# Fitting a nanobody to the helices of a bacteriocin immunity protein

A helical surface that mixes charged and greasy side chains sets a binder two competing tasks. It has to cover the hydrocarbon, which means pushing water away, while leaving the neighboring acids and bases with water or a suitable partner. The site on our target, a bacteriocin immunity protein, is such a surface, with leucine, valine and alanine lying among lysine, arginine and glutamate.

The target sequence: MVGMAEPNLESLIKDLYNHARHDLSEDLVAALLETAKKLPTTNEQLQAVRLSGLVNRELLLNPKHPAPELLNLARFIKREEAKYRGTATSALMYEELFKML

The starting binder, a nanobody of 124 residues: QVQLQESGGGLEQAGDSLRLSCAASGLTDSINIMGWFRQAPGKEREFVAYIDDVFSDTYYTNSVKGRFTISRDNAKNTVYLQMNSLKPEDTAVYYCARTNKVRYLDREERYDYWGQGTQVTVSS

Folding the sequences together gives this model.
Amino acid sequence: MVGMAEPNLESLIKDLYNHARHDLSEDLVAALLETAKKLPTTNEQLQAVRLSGLVNRELLLNPKHPAPELLNLARFIKREEAKYRGTATSALMYEELFKML
Amino acid sequence: QVQLQESGGGLEQAGDSLRLSCAASGLTDSINIMGWFRQAPGKEREFVAYIDDVFSDTYYTNSVKGRFTISRDNAKNTVYLQMNSLKPEDTAVYYCARTNKVRYLDREERYDYWGQGTQVTVSS
């Protein structure tokens, strides 16, 4: 069952930008816009990997009460990296998330 | 070098409409958010509207909501301000501005390039 209703990277970025941007670091907000601008002409999985470091850093800043939109984006990135067959280091992180599904 | 040139200002009657244009050149940054500000005689320059670079989401100061519409044509690097139901208090010099920042975009200090302004005068 391929879910046509599954969120895509662009929608997750837009949700985070619209609902939580005032609580995020400016570096992440700028990266969200830059990524959305490139998505029509670039590979979605590679763009998701580009965001991984900034998203992870942002989660560390608010470990107890992260914005739900940030968690949604983080889960998508980890799932896409696992599908793409990331590096061994990245694969260990995403295998653990994958098990929780 | 970023350059911004406003046009379309003029003298209008209350209730009339007017469309301002801002032609941009030299946009080399990855983010180019465009805004309109205005300065009435004897007053501080104030925020009017901005439009984001990607989602075309718009934001307006309260006094112009429902009357003004900001839009952009990325193929022409041009931003527009459609001003409907004009009031005498809309009389001001209108400035186009660009920022490569992404937060607090109703604050003029976030914008690093400015046009020279176009005068809009609305008589009662």

Nothing here is measured at the bench: all structures and effects on binding are a model's predictions. Numbering runs sequentially along each chain and follows no antibody scheme.

The starting binder uses all three of its variable loops. From CDR1, Ser30 and Ile31 lie near target Glu34. From CDR2, Val54 and Phe55 cover target Leu33 and Ala36, with Phe55 also reaching Ile13, Lys14 and Tyr17. CDR3 gathers around target Glu26. Each step mutates the template, meaning the best design so far, and is judged against it.

## Step 1: p.Val102Asn + p.Arg103His

This CDR3 pair is predicted to bind worse. In the template, binder Val102 rests against target Glu26, Val29, Ala30 and Leu33, while binder Arg103 hydrogen-bonds to the target backbone at Arg21, His22 and Leu24. The mutant has no reliable placement, so its contacts cannot be read. A polar amide on a greasy patch and a shorter reach from histidine are both plausible costs.

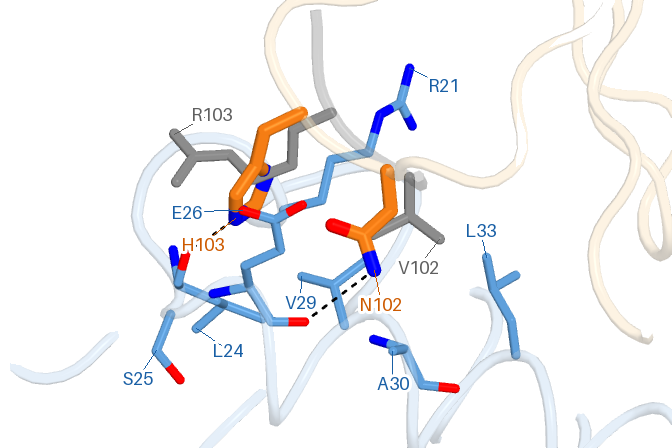
Binder p.Val102Asn + p.Arg103His near target Arg21, Glu26, Val29 and Leu33, with old side chains gray, new ones orange and target residues blue. These views use one predicted model apiece and draw its polar contacts as dashes; the description keeps to bonds found in a majority of the models.

## Step 2: p.Asp53Tyr + p.Asp57Trp

Trading these CDR2 acids for aromatics is predicted to be damaging. Binder Asp53 forms a salt bridge with target Lys37, and binder Asp57 only grazes target Lys14 and Asn18. The mutant's position is uncertain, but removing negative charge beside lysines may well be unfavorable.

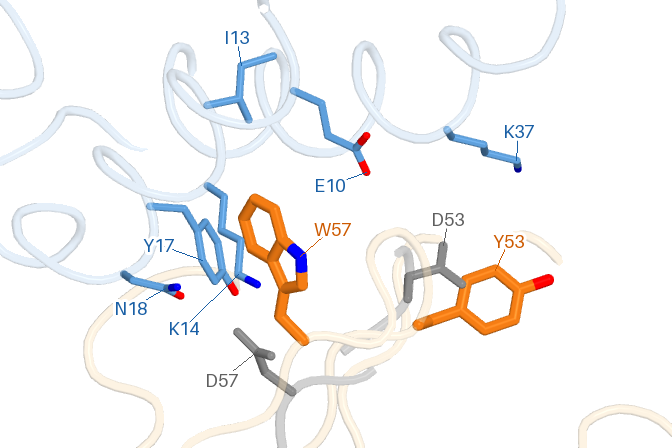
Binder p.Asp53Tyr + p.Asp57Trp with target Lys14, Tyr17, Asn18 and Lys37.

## Step 3: p.Ser30Glu + p.Asp53Gln

The model predicts worse binding for this combination. Binder Ser30 hydrogen-bonds to target Glu34 and, through its backbone, to Lys37. Glutamate there could repel Glu34, and neutral glutamine at binder position 53 cannot form a salt bridge. With no dependable model of the complex, both explanations remain inferences.

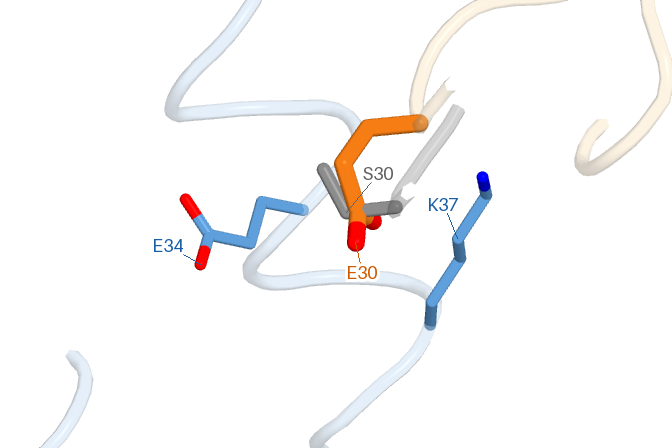
Binder p.Ser30Glu beside target Glu34 and Lys37.

## Step 4: p.Asn32Arg + p.Arg103His

These mutations are predicted to be damaging, and the binder finds no settled position. Binder Asn32, in CDR1, has no consistent target contact to lose. Suspicion therefore falls on the loss of Arg103 and its hydrogen bonds to the target backbone, although a bulky new arginine could also disturb CDR1.

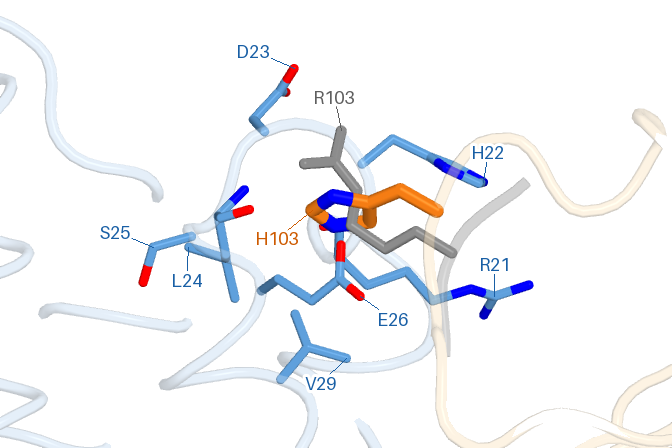
Binder p.Arg103His beside the target stretch from Arg21 to Glu26.

## Step 5: p.Val102Ile + p.Arg110Thr

Binding is predicted to be worse with this pair. Isoleucine keeps binder position 102 hydrophobic but adds bulk near target Val29 and Ala30. Threonine gives up the salt bridge between binder Arg110 and target Glu26. The mutant cannot be placed with confidence, and either crowding or lost charge could be responsible.

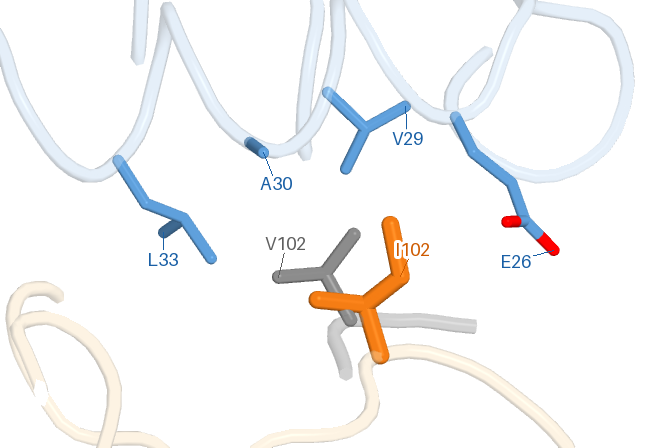
Binder p.Val102Ile against target Glu26, Val29, Ala30 and Leu33.

## Step 6: p.Tyr50Trp + p.Val54Ile

Enlarging these CDR2 residues is predicted to be damaging. Binder Tyr50 hydrogen-bonds to target Arg21, and binder Val54 nestles against target Leu33, Ala36 and Lys37. Tryptophan lacks the hydroxyl and isoleucine needs more room, but no trustworthy structure shows which matters.

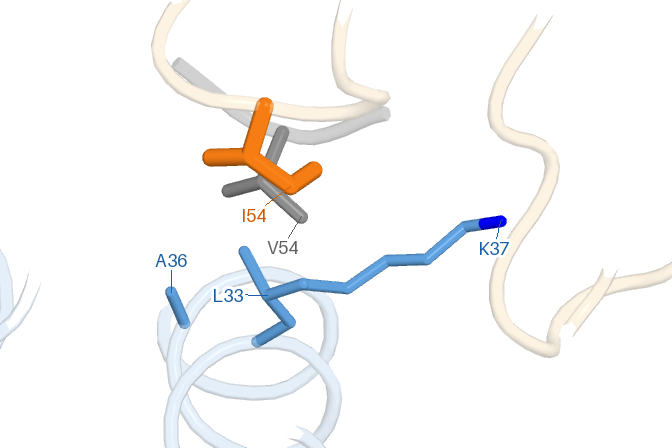
Binder p.Val54Ile against target Leu33, Ala36 and Lys37.

## Step 7: p.Ile31Tyr

This single mutant is predicted to bind worse than the template. Binder Ile31 lies across target Ala30, Leu33 and Glu34. Tyrosine swaps its branched chain for a ring that could in principle cover the same surface. The resulting complex is too uncertain for contacts to explain the loss.

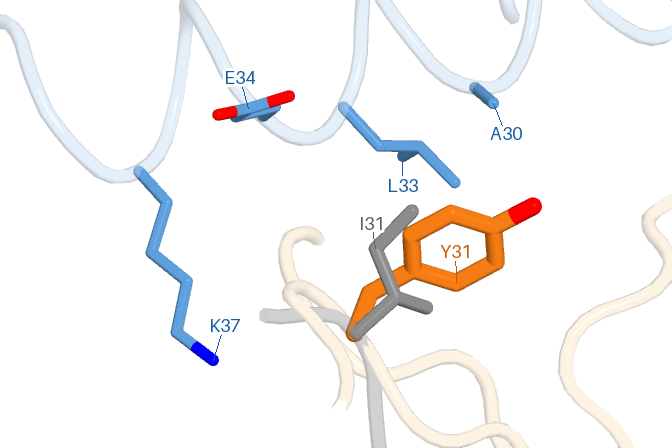
Binder p.Ile31Tyr near target Ala30, Leu33, Glu34 and Lys37.

## Step 8: p.Asp52Asn + p.Asp53Ile

Neutralizing these adjacent acids is predicted to be damaging. Binder Asp52 merely brushes target Tyr17, whereas Asp53 pairs with target Lys37. No clear binding arrangement emerges for the mutant. As in steps 2 and 3, the missing salt bridge is a likely contributor, though a second mutation clouds the comparison.

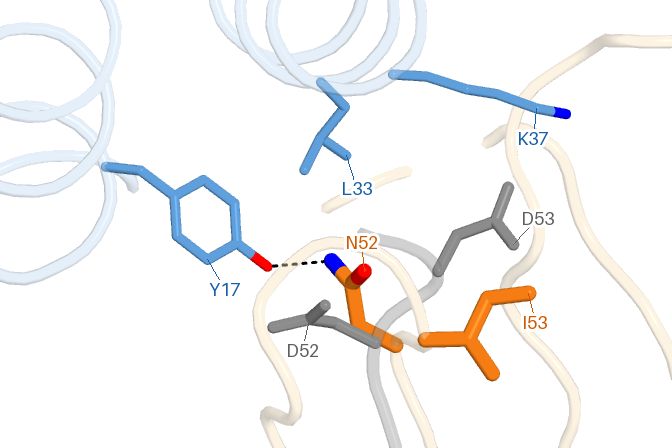
Binder p.Asp52Asn + p.Asp53Ile with target Tyr17, Leu33 and Lys37.

## Step 9: p.Asp52Val + p.Lys101Arg

This pair is predicted to bind better, and it becomes the template. Where binder Asp52 made only glancing contact with target Tyr17, Val52 sits against target Leu33. Binder Arg101, like the lysine before it, hardly reaches target Glu26.

The surroundings shift too. Binder Asp57 now leans on target Tyr17, hydrogen-bonds to it and forms a salt bridge with Arg21. Hydrogen bonds from binder Tyr50 to target Arg21, and from the binder's Val102 backbone to target Glu26, disappear. Replacing a charge with hydrocarbon beside a leucine is an appealing explanation, but the two mutations are not tested separately.

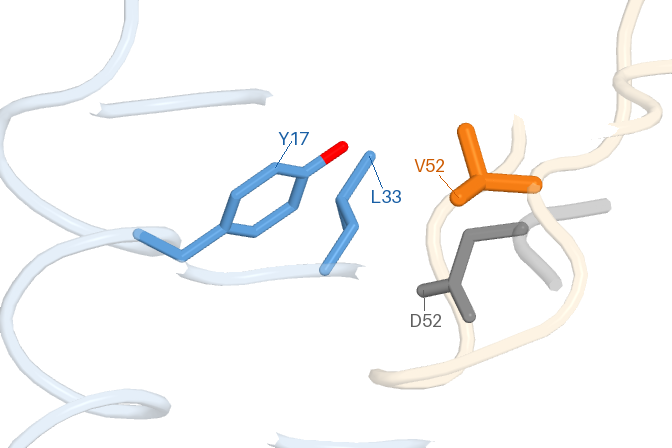
Binder p.Asp52Val near target Tyr17 and Leu33.

## Step 10: p.Ser30Ala + p.Val52Gln

Much worse binding is predicted here, with no reliable placement of the binder. Alanine removes the hydroxyl that binder Ser30 offers target Glu34. Glutamine puts a longer, polar side chain where binder Val52 meets target Leu33. Each change plausibly mismatches its patch.

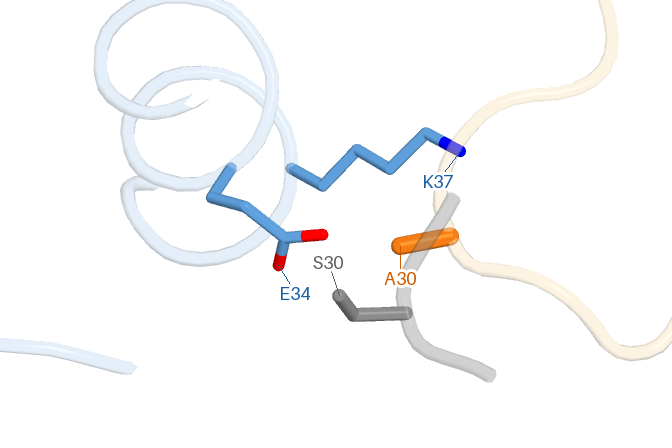
Binder p.Ser30Ala beside target Glu34 and Lys37.

## Step 11: p.Ser30Thr + p.Ser56Asp

These mutations are predicted to be advantageous, and both join the template. Binder Thr30 keeps the backbone hydrogen bond to target Lys37, but rests against Glu34 where serine hydrogen-bonded to it. Binder position 56, in CDR2, makes no consistent contact as either serine or aspartate. Threonine's extra methyl or a longer-range attraction to the target's basic residues might help, but the contacts do not settle it.

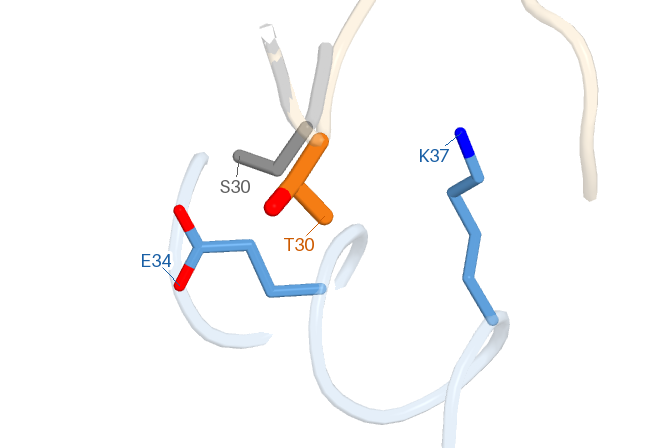
Binder p.Ser30Thr beside target Glu34 and Lys37.

## Step 12: p.Tyr50Phe

Removing this hydroxyl is predicted to be damaging. In the current template binder Tyr50 only skims target Arg21, and Phe50 makes no lasting target contact. So small a difference hardly explains the result. The hydroxyl may support the binder's own structure or suit the polar surroundings.

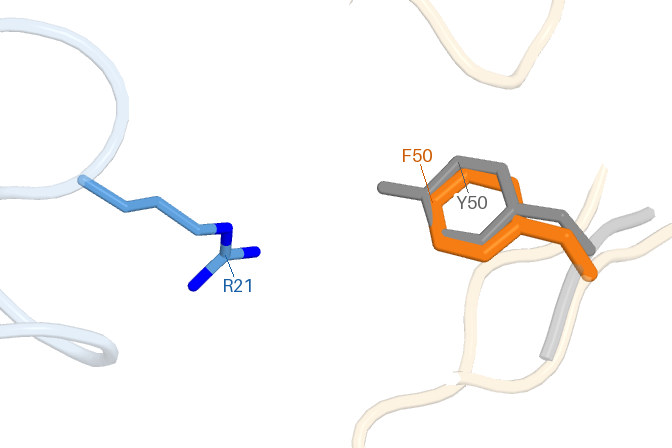
Binder p.Tyr50Phe near target Arg21.

## Step 13: p.Asp53Gly

The glycine mutant is predicted to bind far worse. Binder Asp53 both lies against target Lys37 and pairs with its charge. Glycine can do neither, and the complex loses any well-defined arrangement. Because this mutation comes alone, it points directly to position 53, although added loop flexibility may contribute alongside the lost salt bridge.

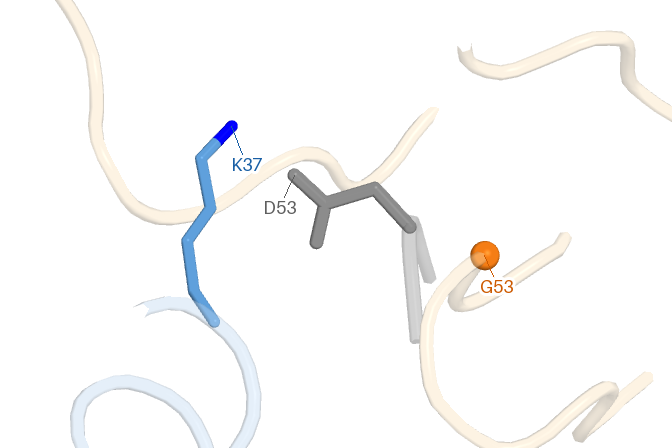
Binder p.Asp53Gly beside target Lys37.

## Step 14: p.Val52Asp + p.Arg103Gly

This combination is predicted to be severely damaging. Aspartate returns a charge to binder position 52, where valine covers target Leu33. Glycine removes the side chain with which binder Arg103 lies along target Glu26 and hydrogen-bonds to the backbone of His22 and Leu24. The mutant's placement is doubtful, and the blame cannot be divided.

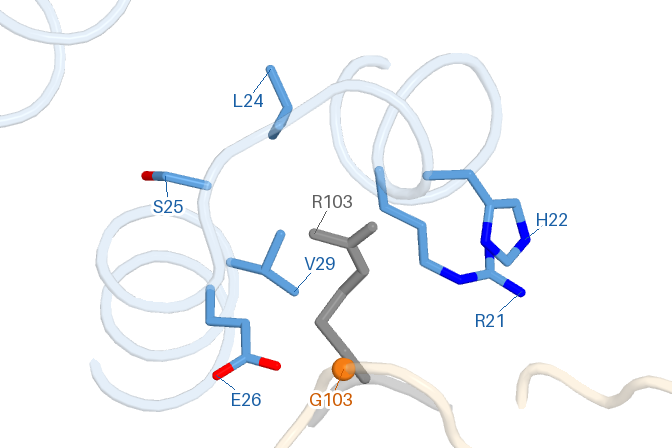
Binder p.Arg103Gly near target His22, Leu24 and Glu26.

## Step 15: p.Thr30Ser + p.Val52Ile

These conservative swaps are predicted to bind worse. Binder Ser30 regains its hydrogen bond to target Glu34, and Ile52 still meets target Leu33. However, binder Asp53 no longer packs against target Lys37, and binder Val54 loses touch with target Ala36. The larger isoleucine may nudge CDR2 outward, though the serine could share responsibility.

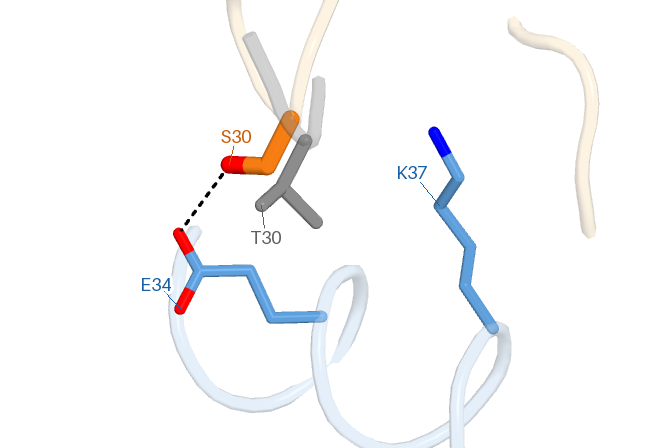
Binder p.Thr30Ser beside target Glu34 and Lys37.

## Step 16: p.Ile31Tyr

On this template, tyrosine is predicted to bind better, and it is kept. Binder Tyr31 covers target Ala30, Leu33 and Glu34, just as isoleucine does. Binder Thr30 now hydrogen-bonds to Glu34, giving up its packing there and its backbone bond to Lys37. Binder Arg103 gains a hydrogen bond to the backbone of target Arg21, while binder Asp53 stops packing against Lys37 but keeps the salt bridge.

The same mutation is predicted to be damaging in step 7. The mutations carried forward since then presumably seat the loops in a way that suits the ring, so a result on one template need not hold on another.

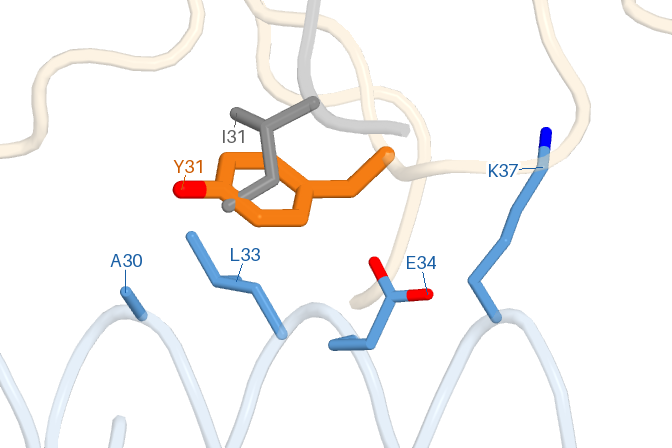
Binder p.Ile31Tyr near target Ala30, Leu33, Glu34 and Lys37.

## The final design

The best design overall comes from step 16 and carries p.Ser30Thr + p.Ile31Tyr + p.Asp52Val + p.Ser56Asp + p.Lys101Arg.

Its sequence: QVQLQESGGGLEQAGDSLRLSCAASGLTDTYNIMGWFRQAPGKEREFVAYIVDVFDDTYYTNSVKGRFTISRDNAKNTVYLQMNSLKPEDTAVYYCARTNRVRYLDREERYDYWGQGTQVTVSS

It is predicted to bind far better than the starting nanobody, with moderate confidence in the modelled interface. In this complex, binder Asp56 also forms a salt bridge with target Lys14.

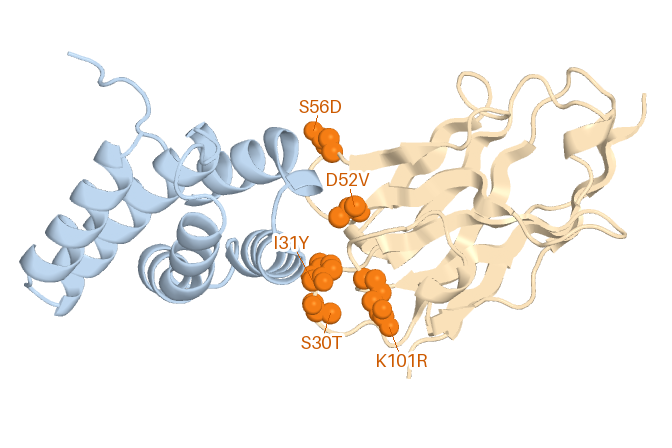
The whole final complex, with the target pale blue, the binder pale orange and side chains that differ from the start as orange spheres.

## What this target wants from a binder

The predictions favor hydrophobic cover around target Leu33, supplied by binder Tyr31, Val52, Val54 and Phe55, with Val102 nearby on Val29 and Ala30. Tyrosine's advantage depends on the rest of the binder, and Phe55 is supported only by its contacts. Compact valines are preferred at 52, 54 and 102, although each isoleucine alternative is tested only alongside another mutation.

Around that center, the predictions favor polar partners. Binder Asp53 pairs with target Lys37, Asp56 with Lys14, and Asp57 with Tyr17 and Arg21. A small hydroxyl-bearing residue at binder position 30 suits target Glu34, and the long Arg103 reaches the target backbone at Arg21 and Leu24.

The clearest things to avoid, on these predictions, are losing the binder's Asp53 and removing its Tyr50 hydroxyl. Paired mutations also argue against shortening Arg103 or placing polar side chains at 52 and 102, where the target offers mostly hydrocarbon.